The starting design was a 65-residue minibinder with three helices, set against a bacterial FMN-binding domain-containing protein. Its second and third helices formed most of the interface. All structures and binding outcomes described here came from computation, not experiment.

Target sequence: MRKCFSIIILMAALAVSLQGRAQTTVYLTPADALKLIFKDSEEVIKEDHPLSAEQKTRLAAQLGYEVPKSQYTFYLGKSHGQIDGYALIDEQIGKTLPITFVTRINPDAKVAAVEVMVYRESHGGDVASKRFLNQFRQKSANDELRLHGNIVNISGATLSSQGLVIGVKRALALWRFFYGKT

Starting binder sequence: MSELLRRLVAAFEQAAPYLGEPGYQVFAANVAFAVRNPGAVSDETVESQIRVLEDVIREYEREHR

In silico complex, binder last:
């Protein structure tokens, strides 16, 4: 009885310890993110955009940060044969692990929404809040997004906040590069 | 190298112990890009990066005083 009870307590403590280490929060799957972002669109299509090393260098120069992928996929919402919006699902390291997020950009070149899809760390999850994410609304590539400038930081979440600033800046730079007229 | 970029390098070096390995690599690449490409990164963006690194240090010190 006591030996079996001690083994069960030890196994339960180990299981609780392992569960306590699971820090990943899934707010939105890719399917749910696209359903939310394009809830008013009749159709969603995707476009794959490869980048050469030279294009990545030019984008990095304009962006002020590295462009890590050699290909990006945009999703396009369509209604009545017209594009009604663009979305990029991307990842950006906050402190040690990537944040998965989606950025919607409308045809007027402005951010319509930013949503955190997956958060993988124990600290800094407040960047998923509406209070933080709504600060990106109506920003464009011309706004030169900066933490402690046009984006107010969350104290205690600086690395994750900066990660999202970098990530949204990249989404805007990529959108301008692939779809912008200037 | 400009004085502002020297401040960025110094801030990065001071914050580096607190960045974690993937975060360190991200900031190292960004700092190296700014240093190797003078004028490609606006002064306002460099100043923002410095303030971010200073906040990282301040947050660590607050946790461990």
């Amino acid at each position: 009885m006591r030996k079996c009870f001690s083994i069960i307590i030890l196994m339960a403590a180990l299981a609780v310890s392992l569960q306590g280490r699971a820090q990943t929060t899934v707010y939105l799957t890719p399917a749910d993110a696209l359903k939310l972002i394009f809830k008013d669109s009749e159709e969603v299509i995707k476009e794959d955009h490869p980048l050469s090393a030279e294009q990545k260098t030019r984008l990095a120069a304009q962006l002020g940060y590295e462009v890590p992928k050699s290909q990006y996929t945009f999703y396009l919402g369509k209604s009545h044969g017209q594009i009604d919006g663009y979305a990029l699902i991307d990842e950006q390291i906050g402190k040690t692990l990537p944040i998965t997020f989606v950025t919607r950009i409308n045809p007027d070149a402005k951010v319509a929404a930013v949503e955190v899809m997956v958060y993988r760390e124990s600290h800094g999850g407040d960047v998923a809040s509406k209070r933080f994410l709504n600060q990106f609304r109506q920003k464009s590539a011309n706004d030169e997004l900066r933490l402690h400038g046009n984006i107010v930081n969350i104290s205690g979440a600086t690395l994750s906040s900066q990660g999202l600033v970098i990530g949204v800046k990249r989404a805007l730079a990529l959108w301008r590069f692939f779809y912008g007229k200037t | 190298m400009s004085e502002l970029l020297r401040r960025l390098v110094a801030a990065f070096e001071q914050a580096a112990p607190y960045l974690g390995e993937p975060g360190y690599q991200v900031f190292a690449a960004n700092v190296a890009f700014a240093v190797r490409n003078p004028g490609a990164v606006s002064d306002e963006t460099v100043e923002s990066q410095i303030r971010v690194l200073e906040d990282v240090i301040r947050e660590y010190e607050r946790e461990h005083r």

Along the second helix, binder Pro22 rested on target Ile93 and Thr96, and binder Phe33 on target Ala60, Ala61 and Gly64. The binder's Leu19, Phe27 and Val56 gathered around target Leu159. The third helix ran along the target's loop from Glu144 to His148 and reached Gly156 and Thr158, making largely polar contacts. This design was the first template, the best design so far, on which mutations were made and against which they were judged.

The first round put tryptophan in place of binder Ser48, a third-helix residue that lay against target Arg146 and hydrogen-bonded to the backbone of target Leu147. The variant scored far below the template, and no reliable binding arrangement emerged. Serine fitted close to the loop, where a large indole ring probably could neither find room nor reproduce the bond.

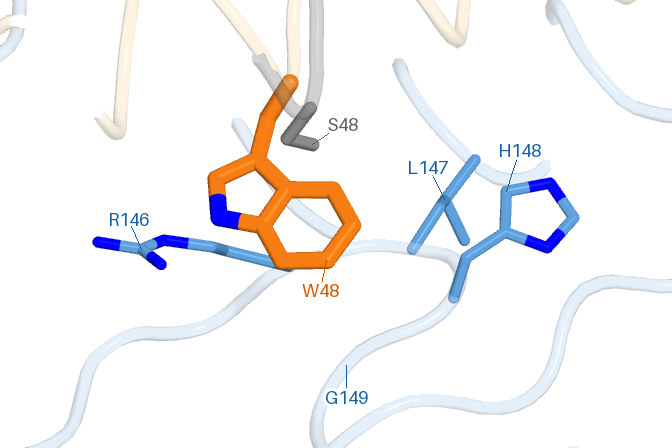
Tryptophan (orange) in place of binder Ser48 (gray), with target Arg146, Leu147, His148 and Gly149 in blue. Throughout, dashed lines are the polar contacts of just the one model drawn; the text counts only contacts that most of the models share.

One helical turn along, glutamate was tried in place of binder Arg51, which both leaned on target His148 and hydrogen-bonded to it. The mutation was computed to be unfavorable. Glu51 still touched the histidine but lost the bond, perhaps because it was shorter and could not act as a donor.

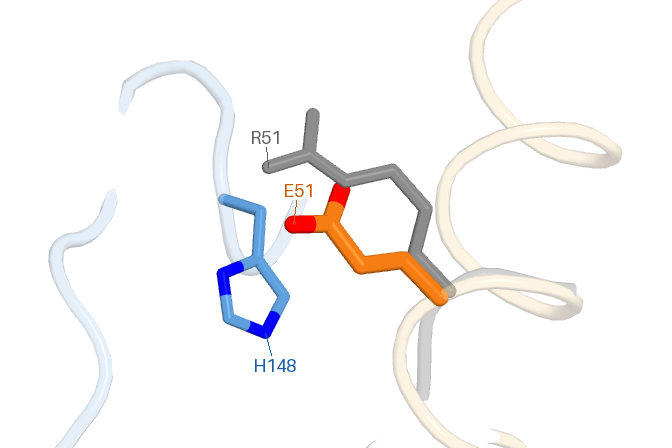
Glutamate in place of binder Arg51, beside target His148.

Round three combined glycine in place of binder Glu44, leucine in place of Ser48 and serine in place of Asp55. Besides the serine's loop contacts, this involved Glu44 resting on target Arg146, and Asp55 bonding to target His148 and touching Thr158. The combination scored far below the template and could not be placed with confidence. Several polar contacts were probably disturbed at once, so no single mutation could be blamed.

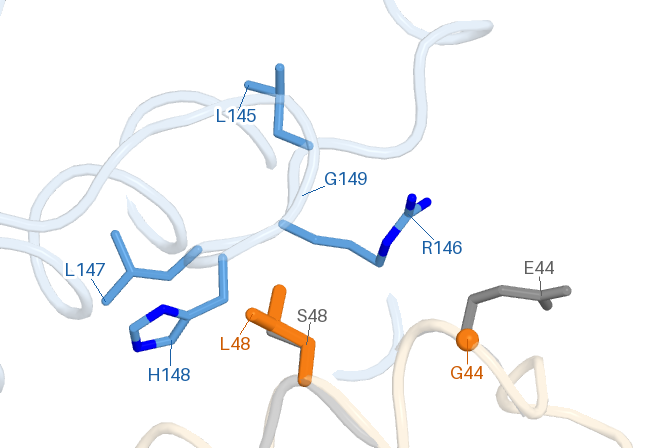
Leucine in place of binder Ser48 and glycine in place of Glu44, overlaid on the template's pose near target Leu145 to Gly149.

Next came glycine in place of binder Ala29, phenylalanine in place of the loop-binding Ser48 and methionine in place of Gln49. Ala29 had only grazed target Glu66, and Gln49 target Tyr65. The set was computed to be strongly unfavorable, with no dependable model of the complex. Bulk at position 48 was a plausible cause, given the tryptophan result, though glycine could also have weakened the second helix.

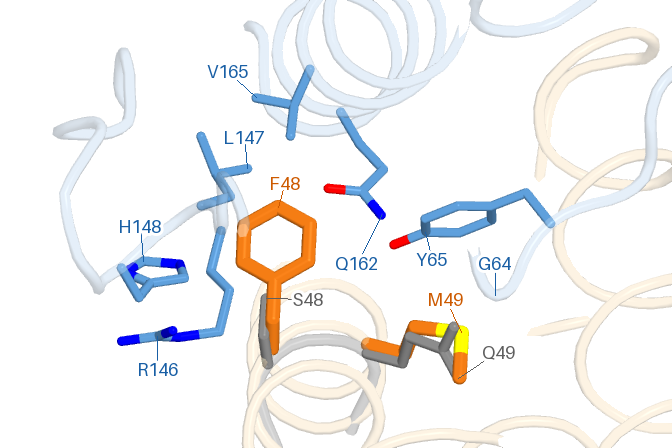
Phenylalanine in place of binder Ser48 and methionine in place of Gln49, overlaid on the template's pose near target Tyr65, Arg146, Leu147 and Gln162.

Round five placed glutamate in place of binder Gly23, whose backbone hydrogen-bonded to that of target Lys95 near the start of the second helix. This scored below the template. Glu23 lay against target Ile166 and gave up the backbone bond, while binder Leu19 and Phe27 left target Leu159, and Pro22 left target Thr96. Accommodating the long side chain seemed to cost more than new contacts with target Gln162 and Thr158 repaid.

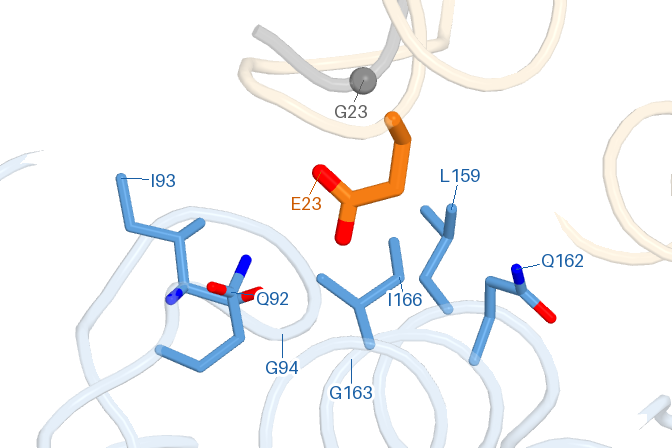
Glutamate in place of binder Gly23, with the old binder overlaid on the new pose near target Ile93, Gly94, Leu159 and Ile166.

Phenylalanine in place of binder Arg51 then changed the partner of target His148 again. The computed effect was strongly unfavorable. The ring lay against the histidine without bonding to it, and added contacts between binder Glu59 and target Thr158 did not compensate. Together with the glutamate result, this suggested that arginine's hydrogen bond mattered more than contact alone.

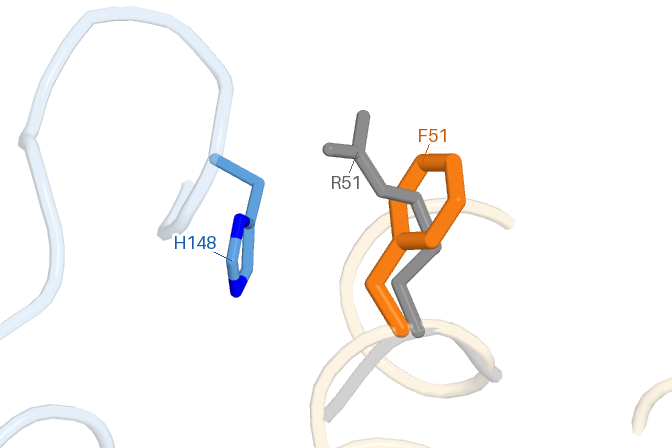
Phenylalanine in place of binder Arg51, beside target His148.

In round seven the binder received arginine in place of Ser42, phenylalanine in place of Gln49 and phenylalanine in place of Val56. Ser42, in a loop, had bonded to target Glu144, Gln49 had skimmed target Tyr65, and Val56 had sat on target Leu159. The variant fell far below the template in score, and its position on the target was uncertain. All three side chains grew, so crowding was a reasonable guess.

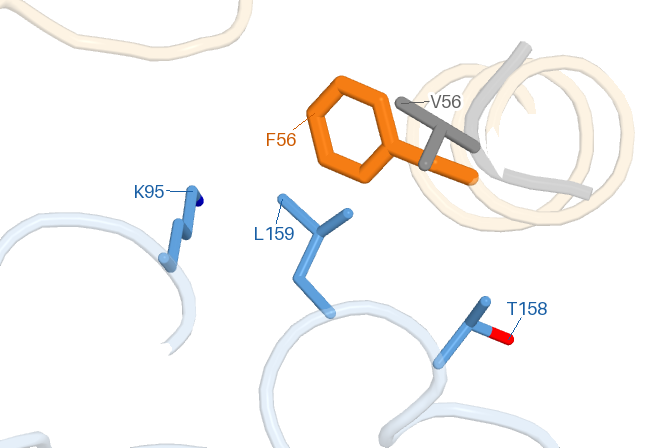
Phenylalanine in place of binder Val56, near target Lys95, Thr158 and Leu159.

Round eight brought histidine in place of binder Tyr18, glutamate in place of Ala29 and isoleucine in place of Val52. Tyr18 had brushed target Lys95 and Leu159, and Ala29 target Glu66, whereas Val52 nestled among target Leu147, Thr158 and Gln162. Together these were computed to be highly unfavorable. His18 kept its faint contacts, Glu29 had no lasting partner, Ile52 lost Gln162, and binder Phe33 came away from target Ala61 and Gly64. A tight fit at position 52 or repulsion between Glu29 and target Glu66 might have contributed.

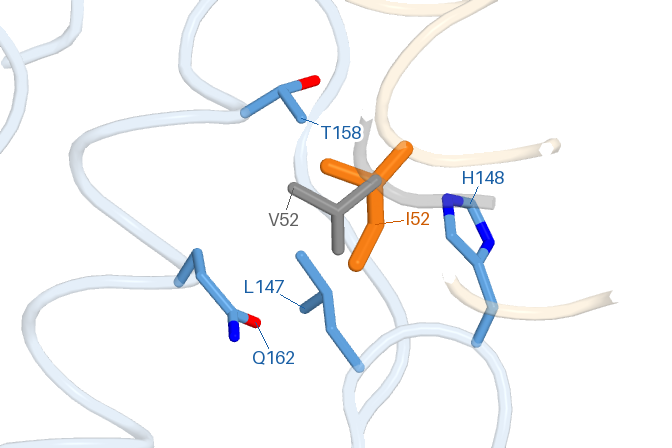
Isoleucine in place of binder Val52, near target Leu147, His148, Thr158 and Gln162.

Serine in place of binder Gly23 followed, at the backbone contact with target Lys95. This mutation scored far above the template. Ser23 hydrogen-bonded to the backbones of target Gly94 and Lys95, and binder Glu59 gained a bond to the backbone of target Thr158. Unlike glutamate, serine was apparently small enough to engage the loop without displacing its neighbors. The variant became the template.

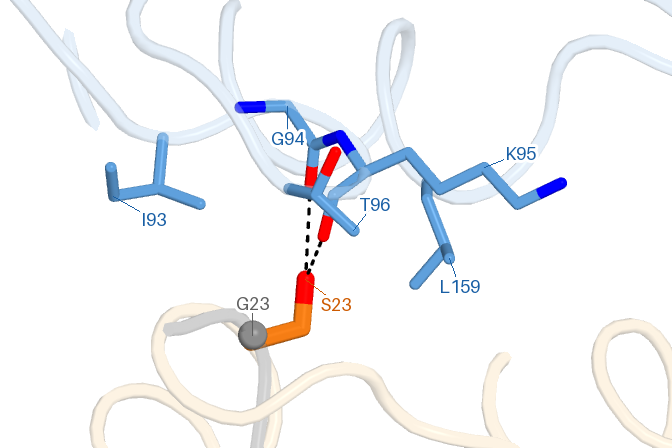
Serine in place of binder Gly23, beside target Ile93, Gly94, Lys95 and Thr96.

Round ten introduced glutamine in place of binder Val26, a second-helix residue resting on target Ile93. It scored about level with the template and was not kept. Gln26 bonded to target Gln92 and binder Asp55 to target Asn153, but Glu59 lost its new backbone bond. Gains and losses may simply have cancelled.

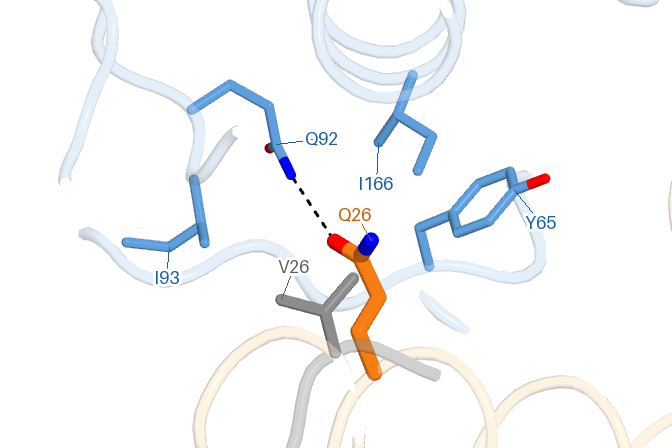
Glutamine in place of binder Val26, near target Tyr65, Gln92, Ile93 and Ile166.

Further along that helix, methionine went in place of binder Asn30, which had lain against target Tyr65. The mutation was computed to be favorable. Met30 reached target Ile166, and its flexible, nonpolar side chain probably suited that hydrophobic surface better than a short amide. It joined Ser23 in the template.

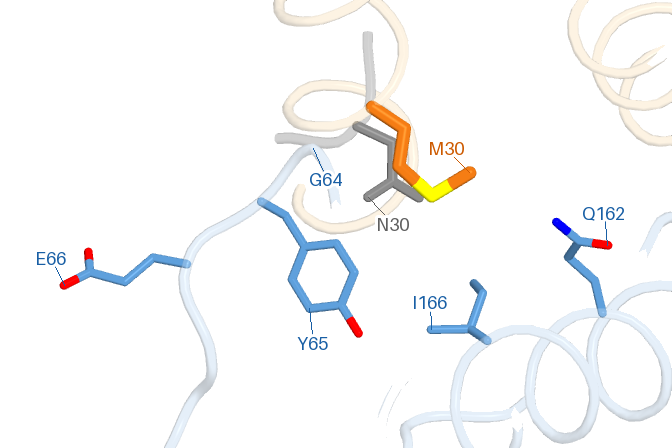
Methionine in place of binder Asn30, near target Tyr65, Gln162 and Ile166.

Round twelve tested leucine in place of binder Gln49, which by then had no persistent contact with the target. The result scored far below the template. Leu49 only grazed target Gln162, and the contacts did not explain so large a drop.

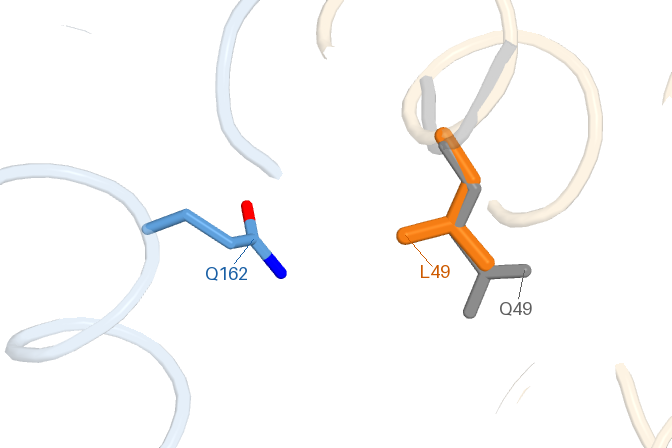
Leucine in place of binder Gln49, near target Gln162.

Isoleucine in place of binder Val46 altered another third-helix position with no regular target partner. It was computed to be roughly neutral, and the template stood. Ile46 also stayed clear of the target, which probably left its extra carbon little to do.

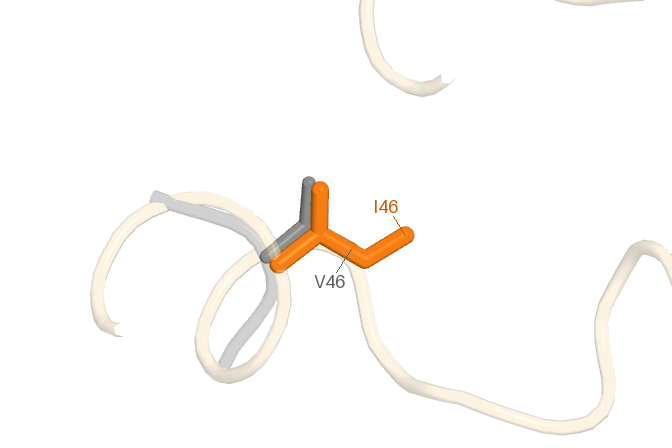
Isoleucine in place of binder Val46, with no target residue close enough to be drawn.

Round fourteen combined histidine in place of binder Ser23, isoleucine in place of Ser48 and serine in place of Arg51. The old residues had bonded to the target at Gly94 and Lys95, at Leu147 and at His148, respectively. This variant scored far below the template, and the binder shifted. His23 kept a bond to Gly94 and pressed on target Leu159, Gln162 and Ile166, while Ile48 touched target Arg146 and His148 without bonding and Ser51 scarcely reached His148. Binder Pro22, Phe27 and Phe33 each lost a partner, suggesting that the new packing came at the expense of the original fit.

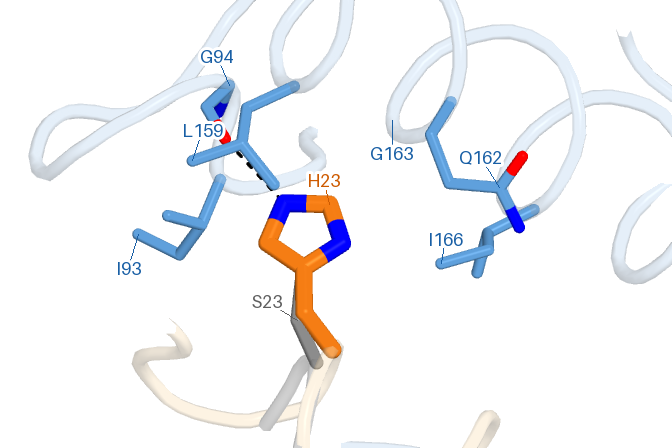
Histidine in place of binder Ser23, with the old binder overlaid on the new pose near target Gly94, Leu159, Gln162 and Ile166.

The next round used arginine in place of binder Phe33, glutamate in place of Ser48 and arginine in place of Asp55. Phe33 had covered target Ala61 and Gly64, Ser48 had held the target's Leu147 backbone, and Asp55 had met target His148 and Thr158. The prediction was strongly unfavorable and gave no trustworthy placement. Long, charged side chains were probably poor matches for these close contacts, though their effects could not be separated.

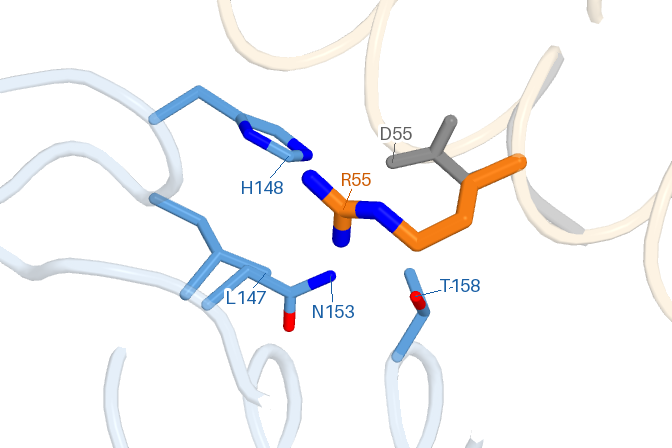
Arginine in place of binder Asp55, overlaid on the template's pose near target Leu147, His148, Asn153 and Thr158.

Round sixteen joined leucine in place of binder Phe12, glutamine in place of Val26 and leucine in place of Gln49. Neither Phe12, in the first helix, nor Gln49 had a steady target contact, and Val26 now only brushed target Gln92 and Ile166. The combination scored above the template and was adopted. Gln26 bonded to Gln92 and rested on Ile166, Leu49 grazed target Gln162, and Leu12 stayed off the interface. Binder Ser23 traded its side-chain bonds for packing against target Lys95, with a backbone bond between them. Since Gln26 alone had been neutral on an earlier template and Leu49 alone strongly unfavorable, the gain could not be assigned to one mutation. Repacking within the binder was one possibility.

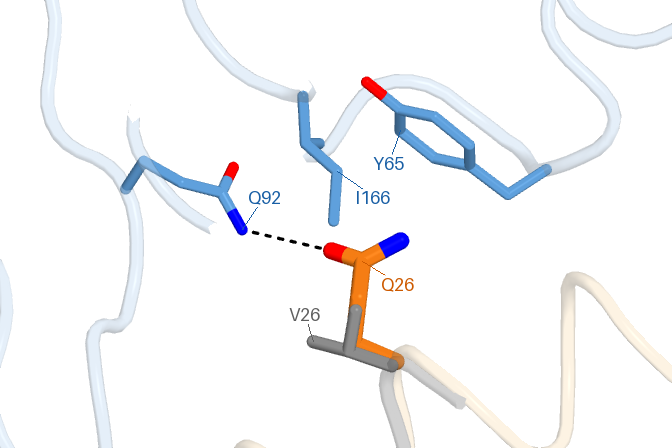
Glutamine in place of binder Val26, near target Tyr65, Gln92 and Ile166.

This was the best design overall, carrying Leu12, Ser23, Gln26, Met30 and Leu49. It scored far above the starting design, with a confidently predicted interface.

Final binder sequence: MSELLRRLVAALEQAAPYLGEPSYQQFAAMVAFAVRNPGAVSDETVESLIRVLEDVIREYEREHR

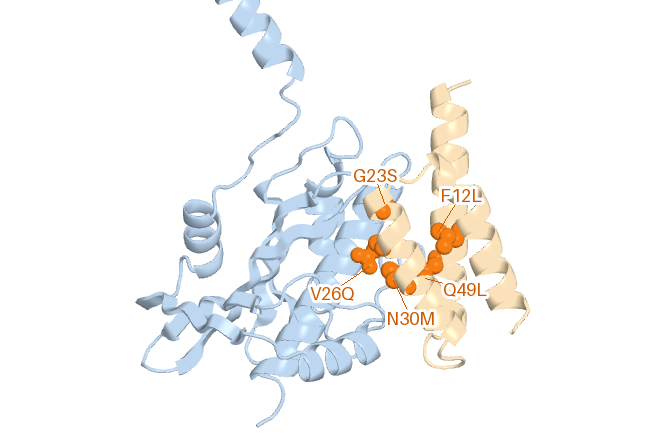
The final complex, with the target in pale blue, the binder in pale orange and the side chains that differ from the start as orange spheres.

For this target, the predictions favored a small polar residue at binder position 23, beside target Gly94 and Lys95, and a flexible hydrophobic one at 30, reaching target Tyr65 and Ile166. Glutamine at 26 was compatible with these, though not shown to help alone. The best model retained nonpolar packing from binder Leu19, Pro22, Phe27, Phe33, Val52 and Val56, much of it around target Leu159.

Along the target's loop from Glu144 to His148, the predictions favored keeping binder Ser48 and Arg51 as hydrogen-bonding partners, with Ser42, Glu44, Thr45 and Asp55 retained beside them and Glu59 reaching target Gly156 and Thr158. They argued against larger side chains at 48, long or bulky ones at 23, losing the bond at 51, and introducing leucine at 49 on its own.